Designing a minibinder against the glutaredoxin-like protein NrdH

A surface that mixes small polar groups, exposed hydrophobic side chains and charge sets a binder competing tasks. It must cover the greasy parts closely, yet replace the water it strips from the polar parts with well-placed partners of its own. The site considered here, on the small redox protein NrdH from Eubacteriales, posed this problem for a 93-residue minibinder. All structures and outcomes described below came from computational prediction, and none was tested in the laboratory.

Target sequence: MEKVIVYTSNSCTYCTAVKNYLKQNDVEFEERNVSKPEYRKELINLGFMSVPVLKIGDEVIKGFDINAINNSLGL

Starting binder sequence: GEFILLFSVNGSRFEMITRKEGTRLNIKIINRRVGIELEFENVKAKDALKIAVKAFKELDKALKKKGMKYASPMEKNAVASSFETAILKVADQ

Computed backbone of the complex, before any changes:
């Protein structure tokens, strides 16, 4: 399975929804909270100002997009 | 430094302009078409996260006064998190 990174923030309700969805499907992931400048810079370099954003291997998914997540993970 | 965040609320376009002068921030949220202009002047950069929350809450109040709603809860979340990202970016410059 591809490495899964979830970018989050302190003011993000849908970030919890994404994490719960991944846990329900037994998908391991690394959380990167953009309160830390290095993770904030990563998010901006990916082209986004808002969270959640998922990086699955080389694929980047904006928001809690269940169809895109399922397609990327083969769920 | 200065950063201009462009965002939309249900198709209506807004700007948030964040400018740092020394240890202080000036923040302005503008939508000229609907007559919304919010200002947060001379706030401490160390309070960036708190002011991001306040700016979002004041925008929410202004939207309600104009009878405007977000297109979805996800759009509302994106605006809130983008305020945090943009204001922290400028505060850390």
């Amino acid at each position: 399975m591809e490495k899964v990174i979830v970018y989050t923030s302190n003011s993000c309700t849908y970030c919890t929804a994404v994490k719960n969805y991944l846990k329900q499907n037994d998908v391991e992931f690394e959380e990167r909270n953009v309160s830390k400048p290095e993770y904030r810079k990563e998010l901006i370099n990916l082209g986004f100002m808002s969270v959640p954003v998922l990086k699955i291997g080389d694929e980047v998914i904006k928001g809690f997009d269940i169809n895109a997540i399922n397609n990327s993970l083969g769920l | 430094g200065e950063f201009i965040l462009l965002f939309s609320v249900n198709g209506s376009r807004f700007e948030m302009i964040t400018r740092k002068e020394g240890t202080r921030l000036n923040i302005k949220i503008i939508n000229r078409r609907v007559g919304i202009e919010l200002e947060f002047e001379n706030v401490k950069a160390k309070d960036a996260l708190k002011i991001a929350v306040k700016a979002f809450k004041e925008l929410d109040k202004a939207l309600k006064k104009k009878g405007m709603k977000y297109a979805s809860p996800m759009e509302k979340n994106a605006v809130a998190s983008s305020f945090e990202t943009a204001i922290l970016k400028v505060a850390d410059q």

In the starting model, the binder laid its second helix across the site. The early part of that helix met the target's Cys12, Thr13 and Tyr14. Its middle faced the target loops carrying Ser9 to Ser11 and Met49 to Val51, and its far end reached the target helix bearing Arg40 and Ile44. The binder's first strand also rested against the target's Met49. Each step made one mutation in the template, meaning the best design up to that point, and was judged against it.

Step 1. Glu84Asn changed a residue in the binder's second helix that hydrogen bonded to the side chains of the target's Ser9 and Ser11 and to the backbone of Asn10 and Ser11, while also lying against Asn10. Predicted binding was greatly reduced, and the starting design remained the template. The variant could not be placed on the target with confidence. Asparagine can form hydrogen bonds, but it is shorter than glutamate and uncharged, so it probably could not stand in for a carboxylate reaching into this loop of hydroxyl and backbone groups.

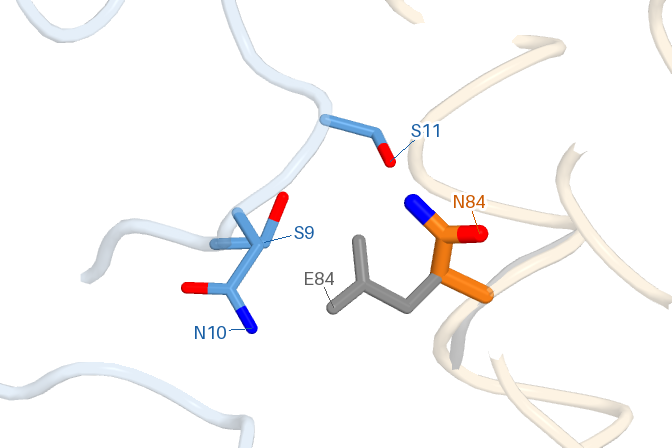
Glu84Asn, laid onto the template's pose beside the target's Ser9, Asn10 and Ser11, with the old side chain in gray, the new one in orange and target residues in blue. Here and below, any dashes link polar atoms that lie close in one sampled model; the text goes by what most predictions agree on, which may be fewer bonds.

Step 2. Ala86Trp put the largest side chain in place of a small one, on the second helix, that only grazed the target's Met49. The mutation was predicted to be strongly deleterious and was dropped. The tryptophan did pack against Met49, but the binder's Phe3 and Leu5 lost their contacts with that same residue. The indole ring seems to have crowded a space that was already well used, gaining its own contact at the expense of its neighbors.

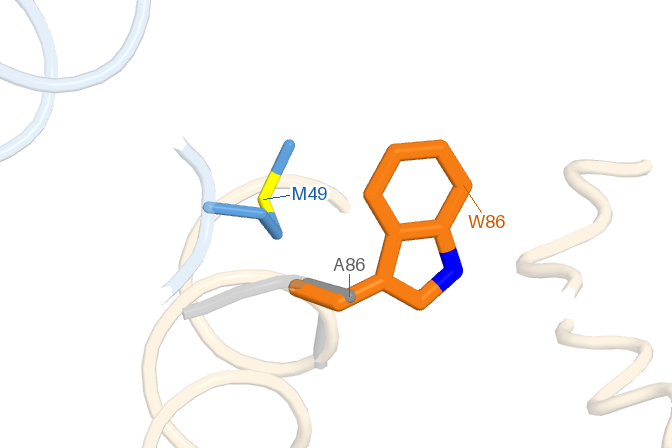
Ala86Trp shown with the target's Met49.

Step 3. Ser81Thr added a methyl group to a residue in the middle of the second helix, where serine hydrogen bonded to the backbone of the target's Val51. The variant was a better predicted binder and became the template. Threonine kept the hydrogen bond and also packed against the target's Cys12 and Val51, although the binder's Glu84 lost its bond to the backbone of Asn10. The likely gain came from filling a small nonpolar gap without giving up the hydroxyl that the target's backbone needed as a partner.

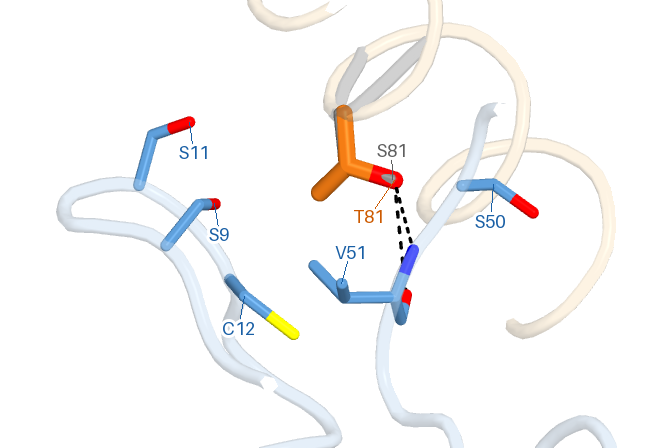
Ser81Thr among the target's Ser9, Ser11, Cys12, Ser50 and Val51.

Step 4. Ala78Ser gave a hydroxyl to a second-helix residue that had made only marginal contact with the target's Ser50. Predicted binding was essentially unchanged, so alanine stayed. The new serine formed a hydrogen bond with Ser50. Both hydroxyls could otherwise bond to water, and pairing them with each other may have been a roughly even exchange.

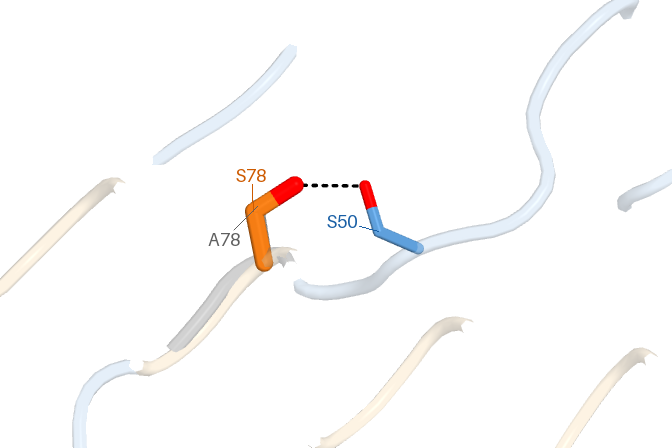
Ala78Ser next to the target's Ser50.

Step 5. Glu84Lys reversed the charge of the binder residue that, in the current template, hydrogen bonded to the target's Ser9 and Ser11 side chains and to the Ser11 backbone. This gave a far poorer predicted binder, and the template was retained. No reliable bound arrangement emerged. Lysine is long enough to reach the loop, but its ammonium group can only donate hydrogen bonds, whereas a carboxylate accepts them. Together with the asparagine result, this suggested that polarity alone was not enough here.

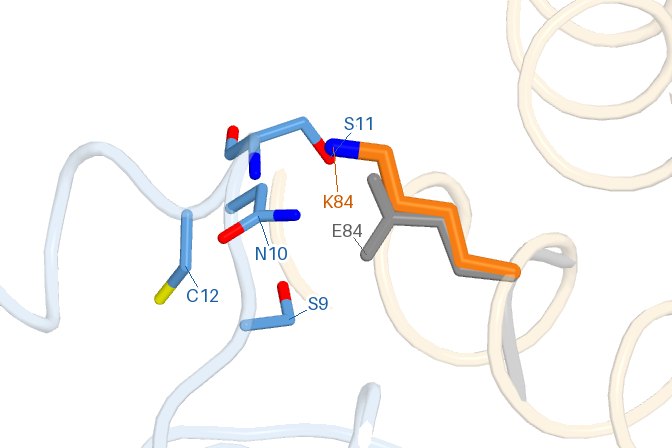
Glu84Lys, laid onto the template's pose, with the target's Ser9, Asn10, Ser11 and Cys12.

Step 6. Arg32Glu swapped a positive charge for a negative one in a binder loop, where the arginine had no consistent contact with the target. The change was predicted to be neutral and was not kept. Glutamate likewise found no lasting partner on the target. Charge at this position apparently mattered little, presumably because the side chain lay outside the interface.

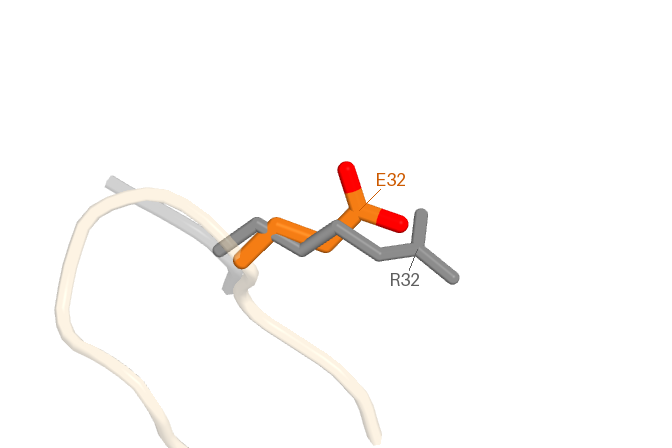
Arg32Glu, with no target residue near enough to be drawn.

Step 7. Leu49Glu introduced an acid into the binder's first helix, replacing a leucine that just brushed the target's Asn10. Predicted binding was improved, and the mutation joined Thr81 in the template. The glutamate both hydrogen bonded to Asn10 and packed against it. Leucine has nothing to offer the polar groups of an asparagine, while glutamate can accept a hydrogen bond and still lay its methylene groups alongside. That better chemical match probably turned a passing contact into a useful one.

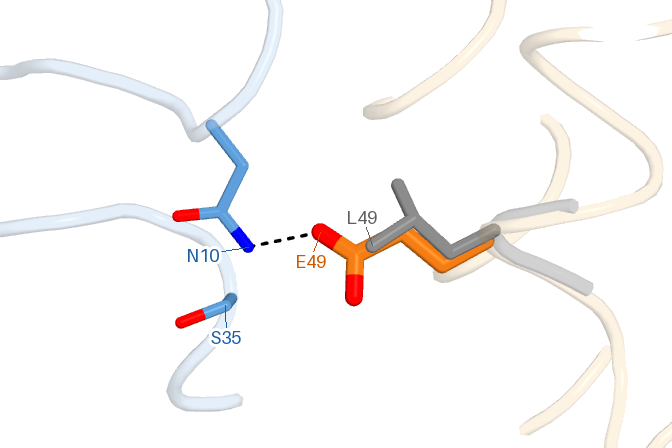
Leu49Glu near the target's Asn10 and Ser35.

Step 8. Lys89Asp exchanged a long basic side chain for a short acidic one late in the second helix, where lysine packed against the target's Ile44. The variant was about as good a predicted binder as the template, which therefore kept its lysine. Aspartate maintained contact with Ile44 and added a salt bridge to the target's Arg40. In the template that arginine was already paired with the binder's Asp92, so another acidic partner may have had little to add.

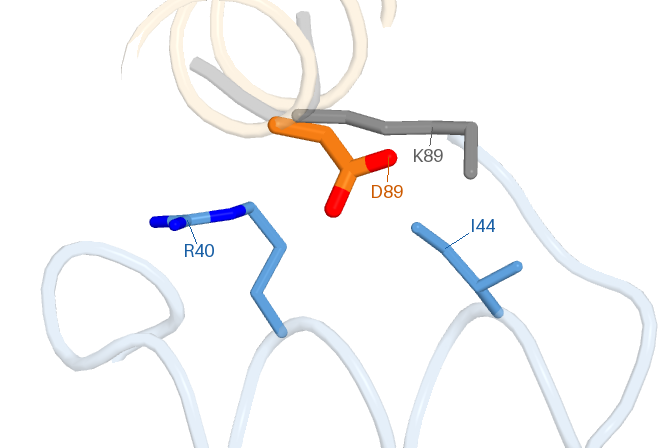
Lys89Asp with the target's Arg40 and Ile44.

Step 9. Asp92Leu placed a hydrocarbon side chain at the far end of the second helix, removing the aspartate that formed a salt bridge with the target's Arg40. Predicted binding was sharply reduced, and the mutation was discarded. The model no longer settled on a trustworthy complex. Leucine branches at the same point as aspartate and is not much larger, so the missing charge was a more likely cause than the change in shape.

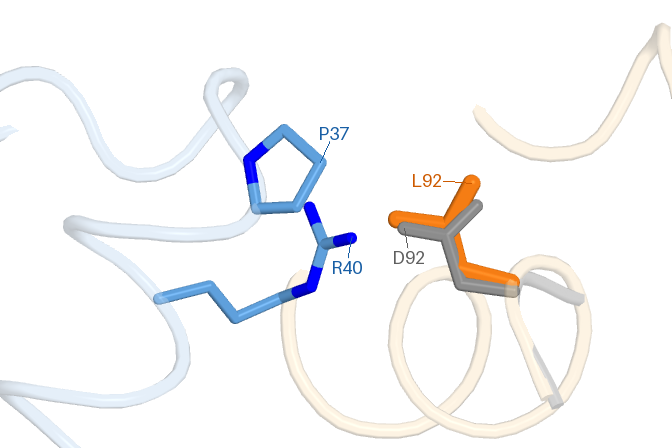
Asp92Leu, laid onto the template's pose, beside the target's Pro37 and Arg40.

Step 10. Asp92Ile replaced the same partner of the target's Arg40 with a nonpolar side chain that branches closer to the backbone. It was predicted to be highly deleterious, leaving the template as it was. Here too the position of the binder on the target was uncertain. Rearranging the carbon atoms did nothing to supply a countercharge for the arginine, which was probably what leucine and isoleucine both lacked.

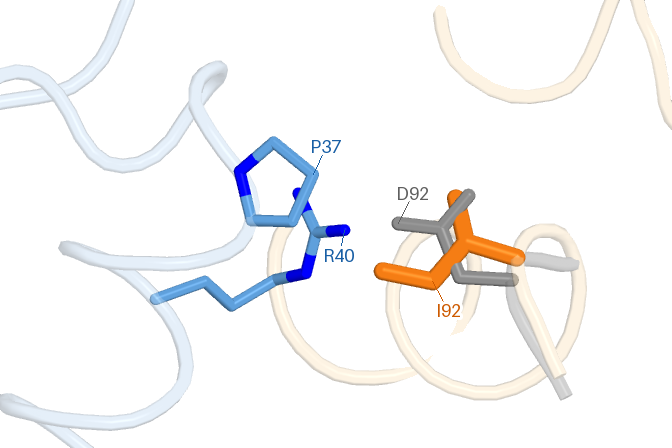
Asp92Ile, laid onto the template's pose, near the target's Pro37 and Arg40.

Step 11. Asp92Ser substituted a small, polar, uncharged residue for the aspartate in the Arg40 salt bridge. A much poorer predicted binder resulted, and Asp92 was retained. Serine made no stable contact with the target, and losses appeared well back along the helix. The binder's Asn77 lost its hydrogen bond to the side chain of the target's Thr13, and Glu84 lost both its bond to the Ser11 backbone and its packing against that residue. Since polar and nonpolar replacements fared alike, the salt bridge itself seemed to matter, perhaps by holding down one end of the helix and keeping the rest aligned.

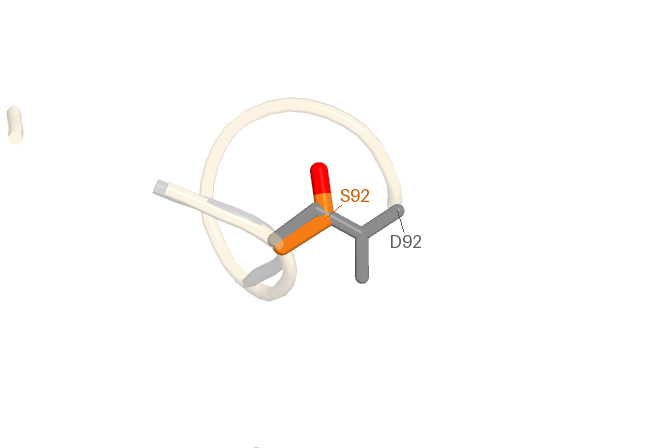
Asp92Ser, with the previous binder laid onto the variant's pose and no target residue within drawing range.

Step 12. Met74Tyr brought an aromatic ring to the early part of the second helix, where methionine packed against the target's Tyr14. Predicted binding stayed about the same, and the template kept methionine. The new tyrosine also packed against Tyr14. A flexible sulfur-containing chain and a flat ring can each cover an aromatic surface, and they appeared to do so about equally well.

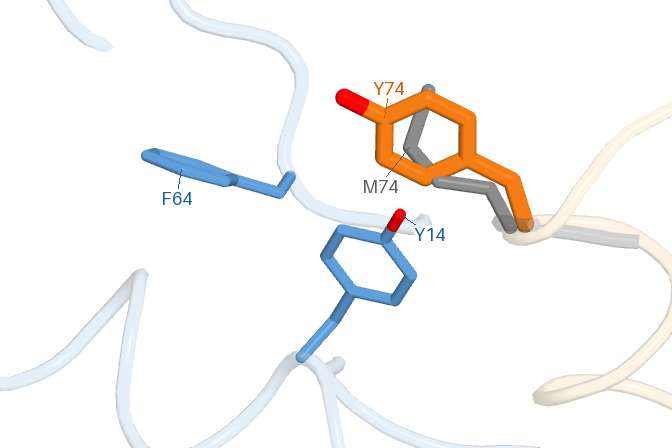
Met74Tyr with the target's Tyr14 and Phe64.

Step 13. Ala78Ser was tried again, now in a template that carried Glu49 as well as Thr81, with the alanine still only skimming the target's Ser50. The mutation was once more predicted to be neutral and was left out. Serine made the same hydrogen bond to Ser50 as before. The agreement between the two backgrounds supported the idea that this bond was worth about as much as the interactions with water that it replaced.

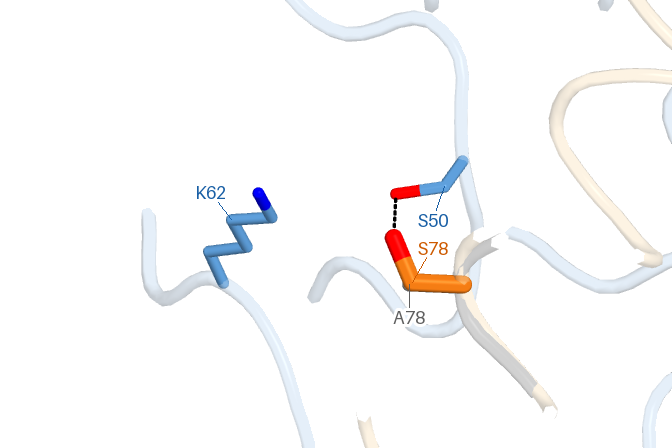
Ala78Ser alongside the target's Ser50 and Lys62.

Step 14. Leu88Glu put an acid where a leucine of the binder's second helix had packed against the target's Arg40. Predicted binding was reduced by a wide margin, so leucine remained. The variant yielded no dependable pose from which to read new contacts. An acid next to an arginine can look attractive, but arginine also has a hydrocarbon stem and a flat face that suit nonpolar packing. Glutamate may have given up that packing while placing a negative charge between the binder's Glu84 and Asp92, each one helical turn away.

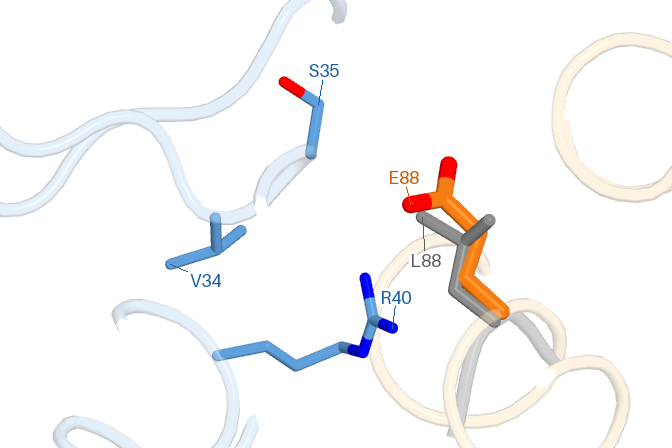
Leu88Glu, laid onto the template's pose, with the target's Val34, Ser35 and Arg40.

Step 15. Met74Trp enlarged the binder side chain that rested on the target's Tyr14. The variant was neither a clearly better nor a clearly poorer predicted binder, and it was not adopted. Tryptophan preserved the Tyr14 contact and extended to the target's Phe64. The contacts did not explain why this wider coverage brought no gain. Methionine, tyrosine and tryptophan all served similarly, which suggested a position with room for several large hydrophobic shapes.

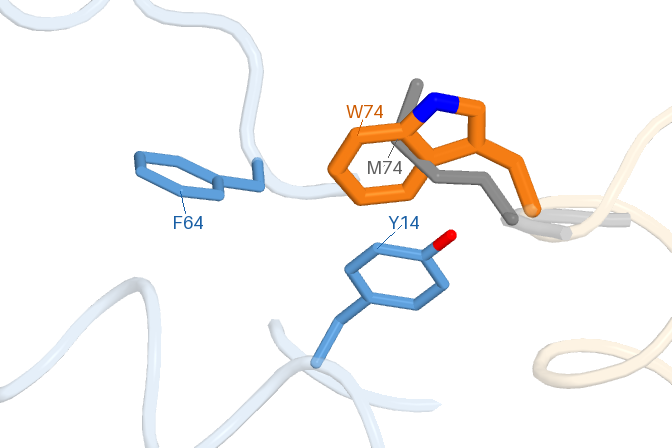
Met74Trp shown against the target's Tyr14 and Phe64.

Step 16. Glu84Phe set a nonpolar ring in place of the binder glutamate that hydrogen bonded to the target's Ser9 and Ser11, including the Ser11 backbone, and packed against Ser11. The prediction was strongly deleterious, and the template did not change. As with asparagine and lysine, the binder could not be confidently positioned. Phenylalanine would cover the loop's polar groups without satisfying them. The three replacements differed widely in size and polarity but all lacked the carboxylate, making its loss the simplest shared explanation.

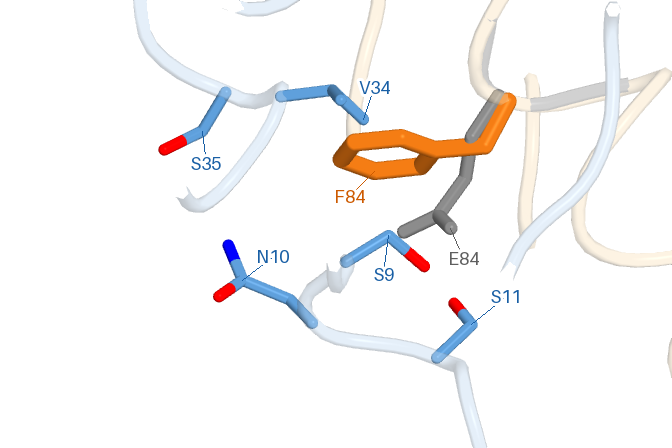
Glu84Phe, laid onto the template's pose, among the target's Ser9, Asn10, Ser11, Val34 and Ser35.

Step 17. Met74Asp placed a short, charged side chain where the binder's methionine lay against the target's Tyr14. Predicted binding was greatly reduced, and methionine was kept. Aspartate held no persistent contact with the target, and the binder's Asn77 also lost its packing against Tyr14. Unlike the three larger residues at this position, aspartate offered little nonpolar surface, so it probably left the ring uncovered and loosened this end of the interface.

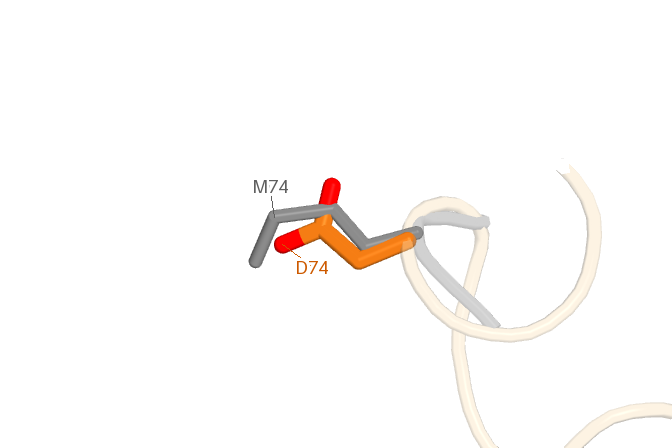
Met74Asp, with the previous binder laid onto the variant's pose and no target residue close enough to show.

The best design overall was the one produced in step 7, carrying Ser81Thr and Leu49Glu. It was a far better predicted binder than the starting design, and its interface was modelled with confidence.

Final binder sequence: GEFILLFSVNGSRFEMITRKEGTRLNIKIINRRVGIELEFENVKAKDAEKIAVKAFKELDKALKKKGMKYASPMEKNAVATSFETAILKVADQ

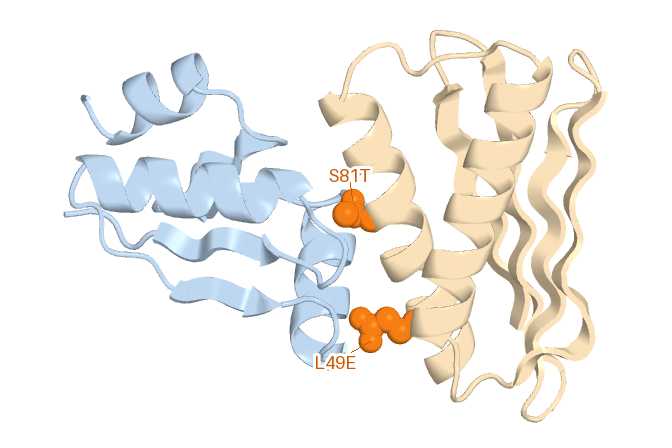
The whole final complex, with the target in pale blue, the binder in pale orange and the side chains that differ from the start as orange spheres.

For this target, the predictions favored a helix secured by two acidic residues: binder Glu84 at the target's Ser9 to Ser11 loop, and binder Asp92 at the target's Arg40. Neither tolerated any replacement tried. They also favored threonine at binder position 81, combining a bond to the Val51 backbone with close packing on Cys12 and Val51, and glutamate at binder position 49 to partner the target's Asn10. Binder Asn77 and Thr85 supplied further backbone hydrogen bonds and packing in the final model, though their importance was not tested by mutation.

The nonpolar contacts called for a large hydrophobic or aromatic residue at binder position 74 over the target's Tyr14, and for leucine at position 88 against Arg40. A small residue at position 86 left room for the binder's Phe3 and Leu5 to reach the target's Met49. Extra polar contacts from positions 78 and 89 brought no clear predicted benefit. What the predictions warned against was removing either anchoring carboxylate, putting an acid at position 74 or 88, and forcing bulk into the space around the target's Met49.